# Reading the interface of a cutinase minibinder

The starting design was a 69-residue minibinder modelled against a fungal cutinase from Sordariomyceta. Its first strand paired with a target strand, its second helix lay against a target helix, and its first helix and loops met the surrounding loops. All structures and binding effects here were computed, and experiments might show otherwise.

Target sequence: MTVLFARGTGEPGNVGILTGPPFFVALAAYMNETRSMSIQGVDYAATTSGFLAGGDPAGAKTMADLINNTLSTCPSTHLTVSGYSQGAQLVHLAMSSLSNTTTSRIKTVVMFGDPKNGTALNGVDASKVMTICDPKDDICKGGDAVLPAHLEYSANAGTAAMFALSGLADVGITSARKISGVDGIVS

Starting binder: MSKLEKLKAELIKLIAEEGHINFSIEVTPSKKKKKGRKKNEDFNVTSNGSEEFDELMEQVLEEMFDDLQ

Predicted structure:
Amino acid sequence: MTVLFARGTGEPGNVGILTGPPFFVALAAYMNETRSMSIQGVDYAATTSGFLAGGDPAGAKTMADLINNTLSTCPSTHLTVSGYSQGAQLVHLAMSSLSNTTTSRIKTVVMFGDPKNGTALNGVDASKVMTICDPKDDICKGGDAVLPAHLEYSANAGTAAMFALSGLADVGITSARKISGVDGIVS
Amino acid sequence: MSKLEKLKAELIKLIAEEGHINFSIEVTPSKKKKKGRKKNEDFNVTSNGSEEFDELMEQVLEEMFDDLQ
């Protein structure tokens, strides 16, 4: 399994702290104990100006290149593409720059606090996409206010992880079969 | 202040000192059993940063994983 993750604006490193790491450890907890997982953060500046521009263009290119390189190197990997805040903007931009042949090979997409909430991903079936947006998160409504709800998506890490693992035939835990009706259901 | 909160604070400080760090995480089945765990996973960080960063990031992930169990 391969996970690509883009962090939010101003977060440290390439995976941040608020959302990425909780999501990764939830994936590890729900994944079959005999499987391994590779996680690659998207190396981008994560600046406020990038967010206001609708996502950093260089970051989106880096994500698209990571998707292409992953599918070339590991053609049968279960590929999950993910992003939090500006990282979710990168997911939208990367999908728009990729061929439908490439985007059809992505297994799941998970977005947290998505500024483009309600916008379909180009070339990705809606059944493969989970967008987690709290009703109180102004960012998800097209705003720019960072309210407490925008900083609390670690609470949805379990739900996100179970969705991302969907379609793995040999998931070692029974909780991976359905996510509907779980607390923190998103639109 | 919890152990996890202390580790996170140290990580944020170290990243600020080292600047921009690009890294990946490998999660593999652990050869070691840890007391009280349902699952035993190894987190291995590879970066363009320091060994201190790699180890500290691994400790944060392991502590979060332990808290989840």

Binder Ile25 and Val27 made backbone hydrogen bonds with target Ile39 and Met37. Nearby, binder Phe43, Leu61, Met64, Phe65 and Leu68 covered a nonpolar helical face running from target Pro21 to Ala29. Each variant was made from the best design so far, called the parent.

## 1. p.Lys8His and p.Ser24Gln

Binder Lys8 had rested against target Ile17, and Ser24 against target Gln40. According to the model, these mutations likely diminished binding greatly, and the parent was kept. No reliable placement emerged, so contacts could not explain the loss.

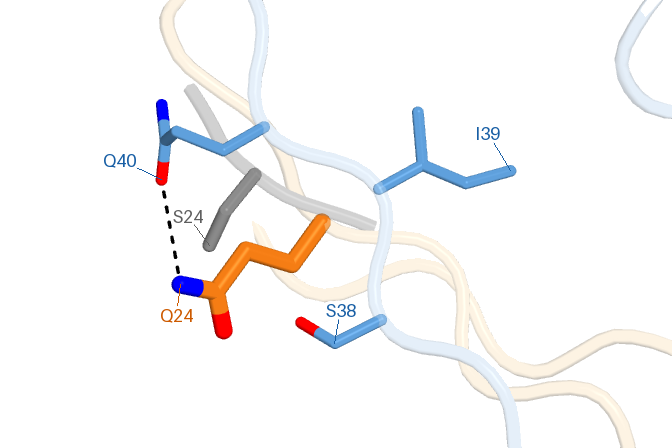
The p.Ser24Gln site, with the old side chain gray, the new one orange, and target Ser38, Ile39 and Gln40 blue. Dashes in these pictures mark polar contacts in a single prediction; the discussion ignores those that don't recur across predictions.

## 2. p.His20Val and p.Leu61Trp

Binder His20 had hydrogen-bonded to target Asp43, while Leu61 touched target Pro21. Of parent and variant, the better predicted binder was the parent, by far. The variant's position was uncertain. Valine's side chain cannot hydrogen-bond, and tryptophan may have crowded the helical face.

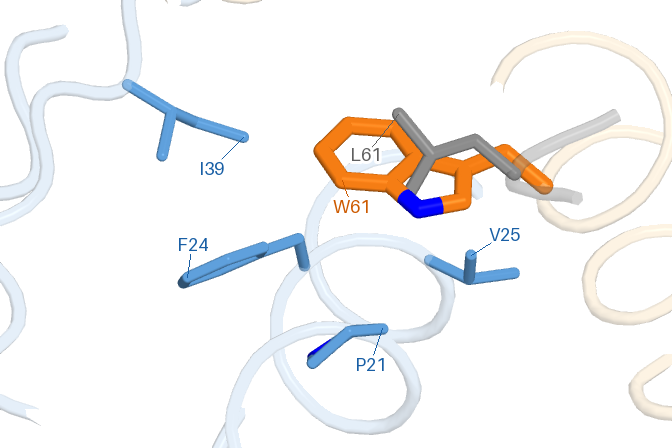
The p.Leu61Trp site beside target Pro21, Phe24 and Val25.

## 3. p.Lys39Ile and p.Thr46Ser

Binder Lys39, in a loop, had hydrogen-bonded to the backbone of target Ala29 and Met31; Thr46 had no lasting contact. The variant's predicted affinity came out behind the parent's. Ile39 only grazed target Ala29 and Glu33. Losing the hydrogen bonds without a compensating contact may have been the cost.

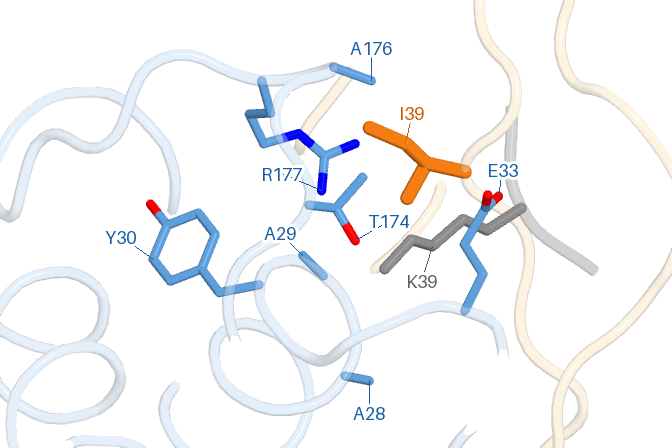
The p.Lys39Ile site near target Ala29 and Glu33.

## 4. p.Lys8Val, p.Asn22Thr, p.Glu41Leu and p.Met64Phe

Binder Asn22 had hydrogen-bonded to target Asn14 and Gln40. Lys8 met target Ile17, Glu41 skimmed the surface near target Ala28, and Met64 covered target Pro21, Pro22 and Val25. As modelled, the combination appeared to impair binding severely.

Val8 and Phe64 kept their partners and Leu41 settled against target Ala28, but Thr22 lost the hydrogen bonds. The missing asparagine amide, both a donor and an acceptor, was a plausible but unisolated cause.

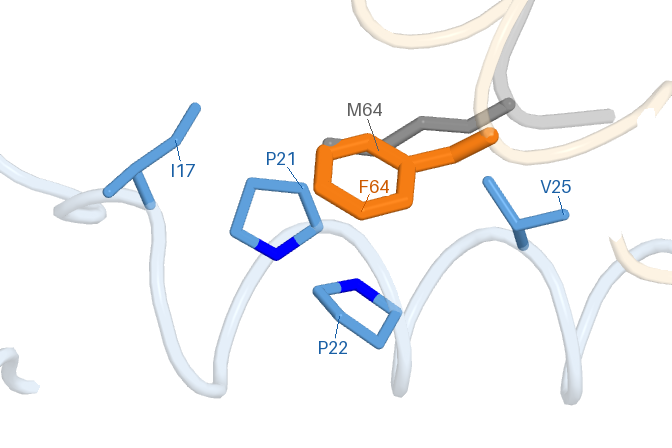
The p.Met64Phe site against target Pro21, Pro22 and Val25.

## 5. p.Ile15Met, p.His20Asn, p.Asn22Arg and p.Pro29Arg

Binder Ile15 had touched target Pro12 and Gly13, His20 and Asn22 both met target Asp43, and Pro29 lay along target Glu33 to Arg35. The model indicated that these mutations likely weakened binding.

Met15 kept its contacts, and Asn20 still bonded to target Asp43. Arg22 formed a salt bridge there but gave up target Asn14 and Gln40. Arg29 bonded to the backbone of target Ala28 and Ala29, while binder Lys39 lost its backbone bonds. The new polar contacts apparently did not repay those lost.

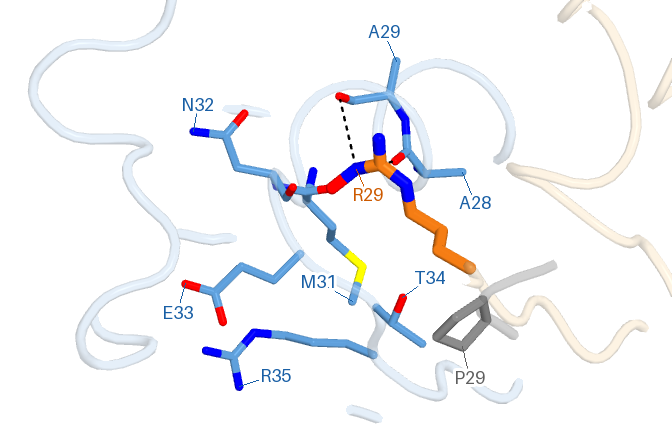
The p.Pro29Arg site with target Ala28, Ala29, Met31 and Glu33.

## 6. p.Thr28Lys, p.Lys38Pro, p.Lys39Val and p.Glu41Val

Binder Thr28 had brushed target Ser36, and Lys38 and Glu41 had brushed target Glu33, while Lys39 held the target backbone. Between parent and variant, the prediction favored the variant, which became the new parent.

Val39 traded the lysine's hydrogen bonds for contact with target Asn32, and binder Asn40 gained a backbone hydrogen bond to target Glu33. The other new side chains made only glancing contact. Proline and β-branched valine restrict backbone motion and may have shaped the loop favorably, though no single mutation could be credited.

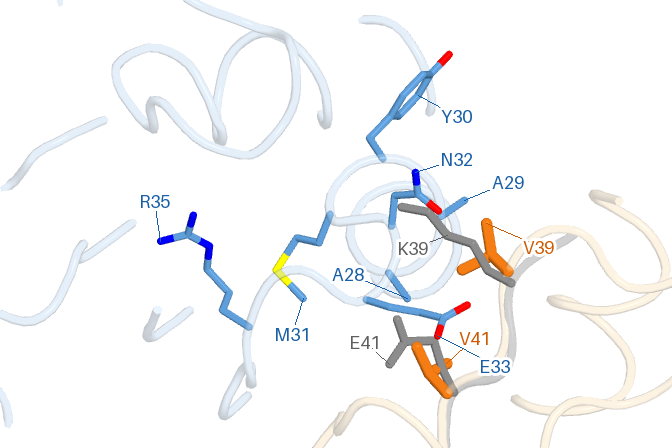
The p.Lys39Val and p.Glu41Val sites near target Ala28, Asn32 and Glu33.

## 7. p.Asn22Glu and p.Ile25Tyr

Binder Asn22 had linked target Asn14 and Gln40, and Ile25 nestled against target Phe24 and Ile39. Set against the new parent, computed affinity fell far behind. No dependable arrangement was found. Tyrosine may have been too large for the strand interface, and glutamate may have been repelled by target Asp43.

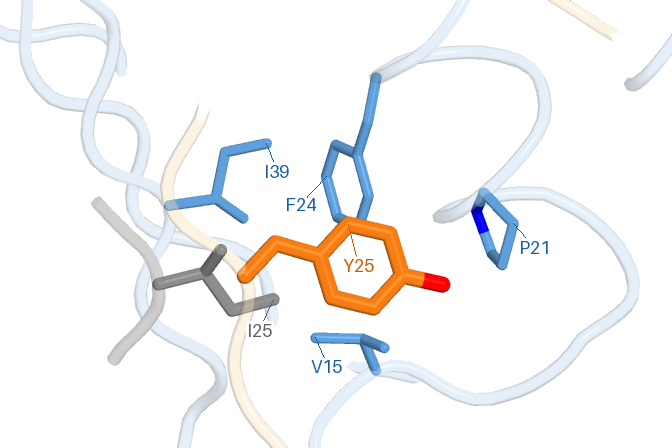
The p.Ile25Tyr site among target Val15, Pro21, Phe24 and Ile39.

## 8. p.Pro29Arg and p.Asn40Arg

Binder Pro29 had leaned on target Glu33 and Arg35, and Asn40 made the backbone bond to target Glu33. In the model, this pair appeared to impair binding.

Arg29 bonded to the backbone of target Ala29 and Met31, but Arg40 found no stable partner. Binder Val39 left target Asn32, and binder Phe43 left target Val25, suggesting that the long side chains disturbed the surrounding fit.

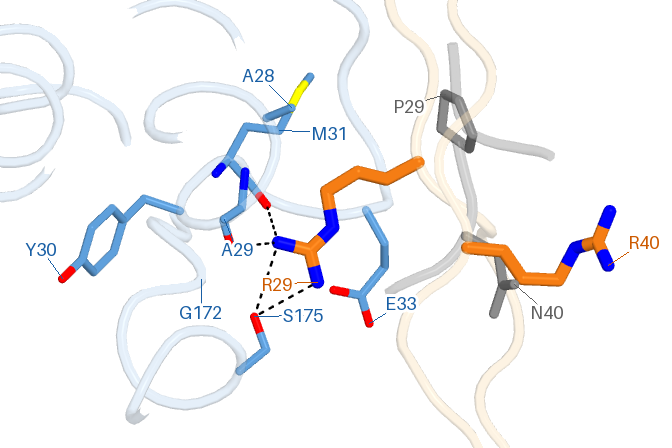
The p.Pro29Arg and p.Asn40Arg sites with target Ala29, Met31 and Glu33.

## 9. p.Ile21Ser and p.Pro29Ser

Binder Ile21 had lightly touched target Gly13 and Asn14, while Pro29 met target Glu33 and Arg35. By the model's account, the serines likely reduced binding sharply.

Ser29 bonded to the backbone of target Glu33, yet binder Val39 and Asn40 lost their holds on that target loop. Proline's rigidity may have supported those contacts, although Ser21 could also have contributed.

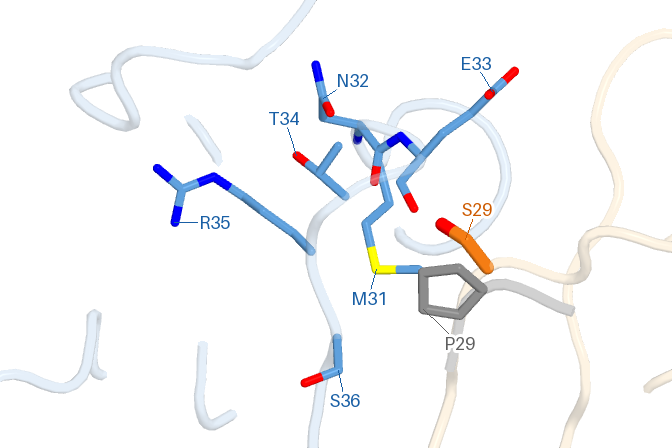
The p.Pro29Ser site beside target Asn32, Glu33 and Arg35.

## 10. p.Ser24Gly, p.Glu26Arg, p.Lys33Gln and p.Phe43Val

Binder Ser24 had met target Gln40, Glu26 hydrogen-bonded to target Ser38, Lys33 grazed target Glu33, and Phe43 covered target Val25 and Ala28. Of the two designs, the parent was expected to bind far better. The variant could not be placed reliably. Glycine may have loosened the pairing strand, and valine may have underfilled the phenyl ring's space.

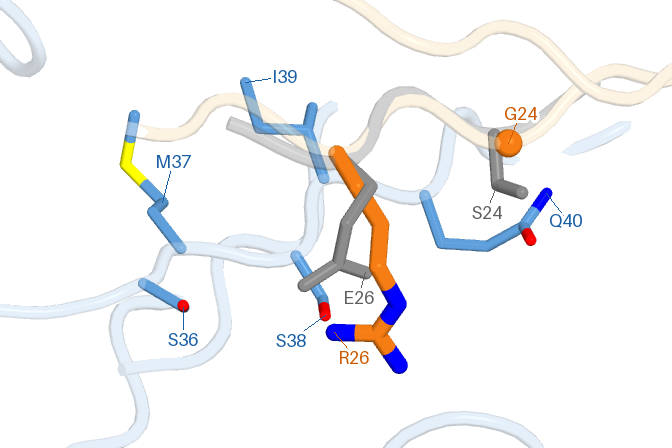
The p.Glu26Arg and p.Ser24Gly sites near target Ser38 and Gln40, with the variant laid onto the earlier design's pose.

## 11. p.Lys8His, p.Glu26Ile, p.Lys28Phe and p.Leu61Met

Binder Lys8 and Leu61 had contacted target Ile17 and Pro21, respectively; Glu26 bonded to target Ser38, and Lys28 skimmed target Ser36. The variant's modelled affinity trailed the parent's.

Ile26 touched the serine without a hydrogen bond, His8 and Phe28 made scant contact, and Met61 shifted to target Phe24. Binder Leu68 gained target Val182 and Ile185, while binder Phe43 lost target Val25. The scattered losses probably outweighed the gains.

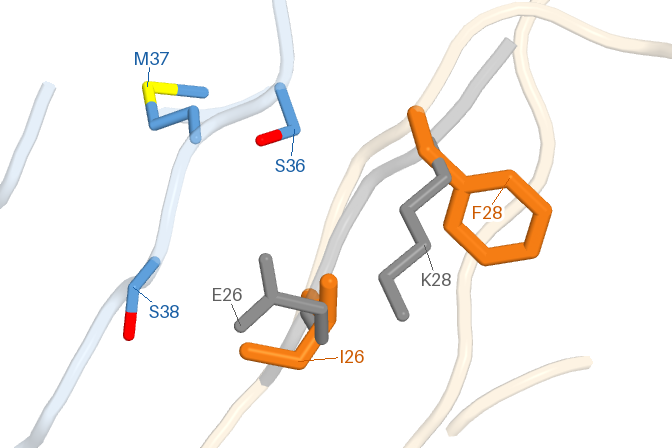
The p.Glu26Ile and p.Lys28Phe sites along target Ser36, Met37 and Ser38.

## 12. p.Ile15Trp, p.Phe23Ser, p.Val27Tyr and p.Val39Phe

Binder Ile15 had met target Pro12, Phe23 covered target Gly13 to Val15, Val27 paired with target Met37, and Val39 touched target Asn32. When modelled, these changes appeared to weaken binding greatly.

The new aromatic residues kept or extended their contacts. Ser23 retained the backbone bonds to target Asn14 and Gln40 but none of the ring's packing, suggesting that this position needed nonpolar bulk too.

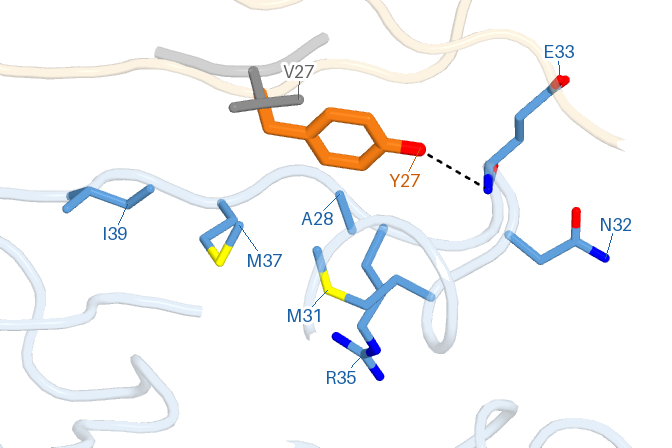
The p.Val27Tyr site near target Ala28, Met31 and Met37.

## 13. p.Ile21Thr, p.Asn22Ser, p.Pro29Tyr and p.Asn40Lys

Binder Ile21 had grazed target Asn14, to which Asn22 hydrogen-bonded, while Pro29 and Asn40 engaged target Glu33. From the model, this set likely diminished binding greatly.

Tyr29 bonded to the target backbone, but Ser22 lost the bond to target Gln40, and Lys40 disengaged. Binder His20 also lost its bond to target Asp43. Both ends of the pairing strand seemed to have been disturbed.

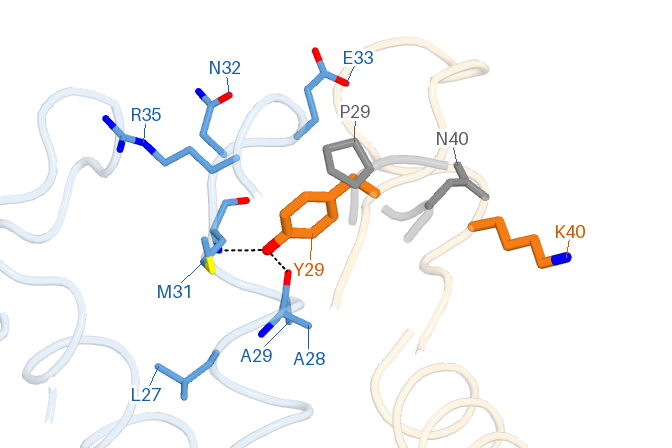
The p.Pro29Tyr and p.Asn40Lys sites with target Ala28, Met31, Asn32 and Glu33.

## 14. p.Glu26Ile and p.Phe65Leu

Binder Glu26 had bonded to target Ser38, and Phe65 spanned target Val25, Ala28 and Ala29. The stronger predicted binder of the two was the parent.

Ile26 lacked the hydrogen bond, Leu65 reached only target Val25, and binder Asn40 lost its backbone bond. Either the polar losses or the thinner coverage of the small alanines could have been responsible.

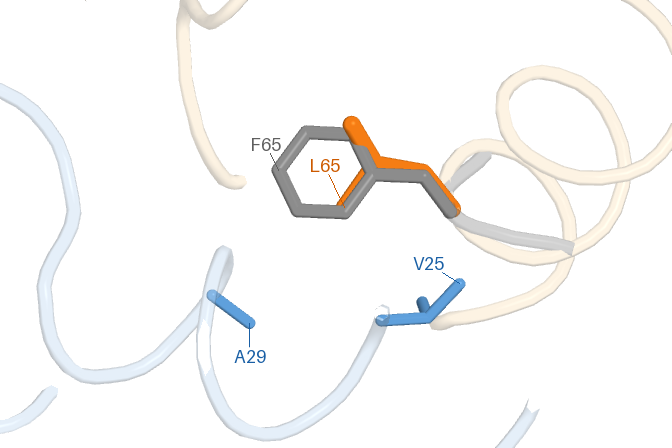
The p.Phe65Leu site by target Val25 and Ala29, with the old binder laid onto the new pose.

## 15. p.Glu51Pro and p.Asp67Leu

Binder Glu51 and Asp67, in the second helix, had made no persistent target contact. The variant's predicted affinity came out ahead, and it became the parent.

Neither new residue engaged the target steadily, although binder Leu68 gained contact with target Val182. Contacts alone did not explain the result. Proline can suit a helix's start and leucine favors helices more than aspartate does, so the effect may have been indirect.

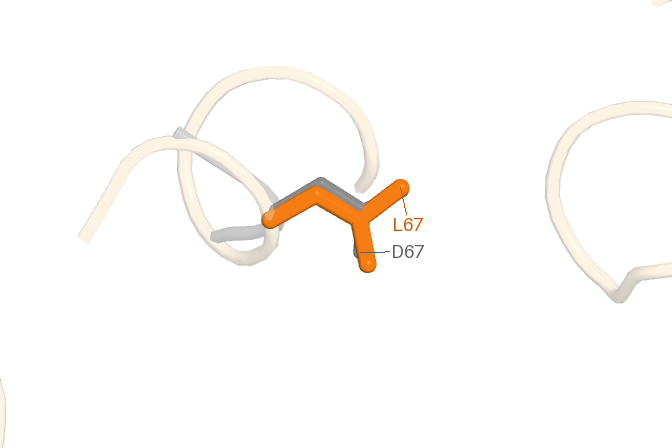
The p.Asp67Leu site, with the old binder laid onto the new pose and no target residue close enough to draw.

## 16. p.Lys8Tyr, p.Asn40Lys, p.Met64Ile and p.Leu68Ile

Binder Lys8 had touched target Ile17, Asn40 bonded to target Glu33, Met64 covered the target's helical face, and Leu68 met target Val182 and Ile185. The modelled combination appeared to impair binding severely.

Tyr8 added a bond to the backbone of target Ile17, and Ile64 reached target Ile185. However, Lys40 lost its backbone bond and Ile68 moved to target Val25 and Ile179. The lost bond, or β-branched isoleucines straining the helix, may have been responsible.

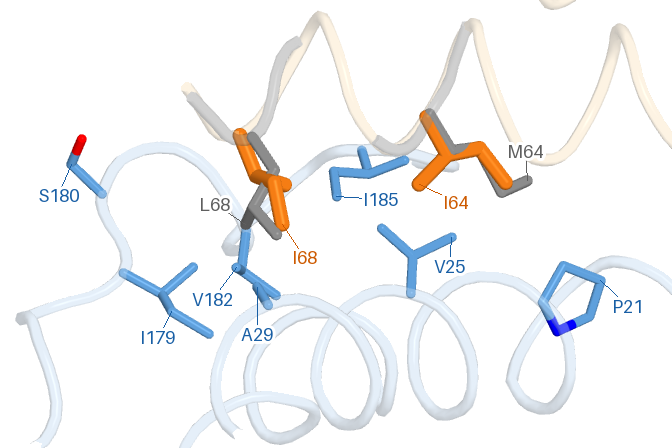
The p.Leu68Ile and p.Met64Ile sites among target Pro21, Val25, Ile179, Val182 and Ile185.

## The final design and what the target wants

Variant 15 was the best overall, predicted to bind far better than the start. It carried p.Thr28Lys, p.Lys38Pro, p.Lys39Val, p.Glu41Val, p.Glu51Pro and p.Asp67Leu. In its confidently modelled interface, binder Lys33 also formed a salt bridge with target Glu33, and binder Pro38 rested on target Lys178.

Final binder: MSKLEKLKAELIKLIAEEGHINFSIEVKPSKKKKKGRPVNVDFNVTSNGSPEFDELMEQVLEEMFDLLQ

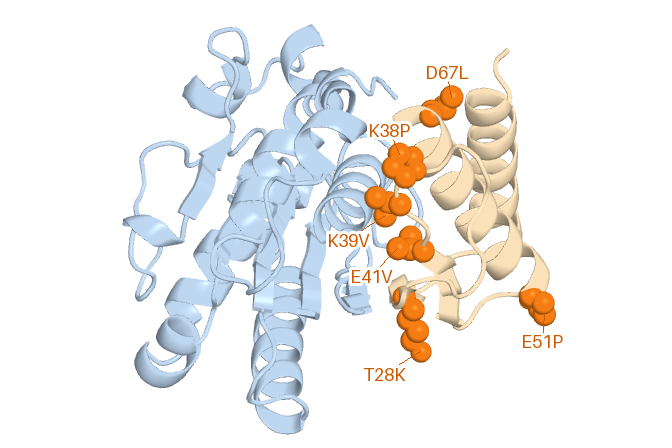
The final complex, with the target pale blue, the binder pale orange, and side chains differing from the start as orange spheres.

The predictions favored a binder strand paired with target Met37 and Ile39, carrying aromatic Phe23 and compact, nonpolar Ile25 and Val27. They favored an amide at binder position 22 for target Asn14 and Gln40, and a hydrogen-bond acceptor at position 26 for target Ser38. Over the target's helical surface, they favored broad hydrophobic cover from binder Phe43, Leu61, Met64, Phe65 and Leu68. Around target Asn32 and Glu33, they favored the binder's rigid Pro29, small nonpolar Val39 and backbone-bonded Asn40.

Because mutations always came in groups, these preferences remained inferences. The predictions argued against replacing binder Asn22, Pro29 or Asn40, shrinking the interface phenylalanines, or adding bulky side chains that won new contacts at the expense of existing ones.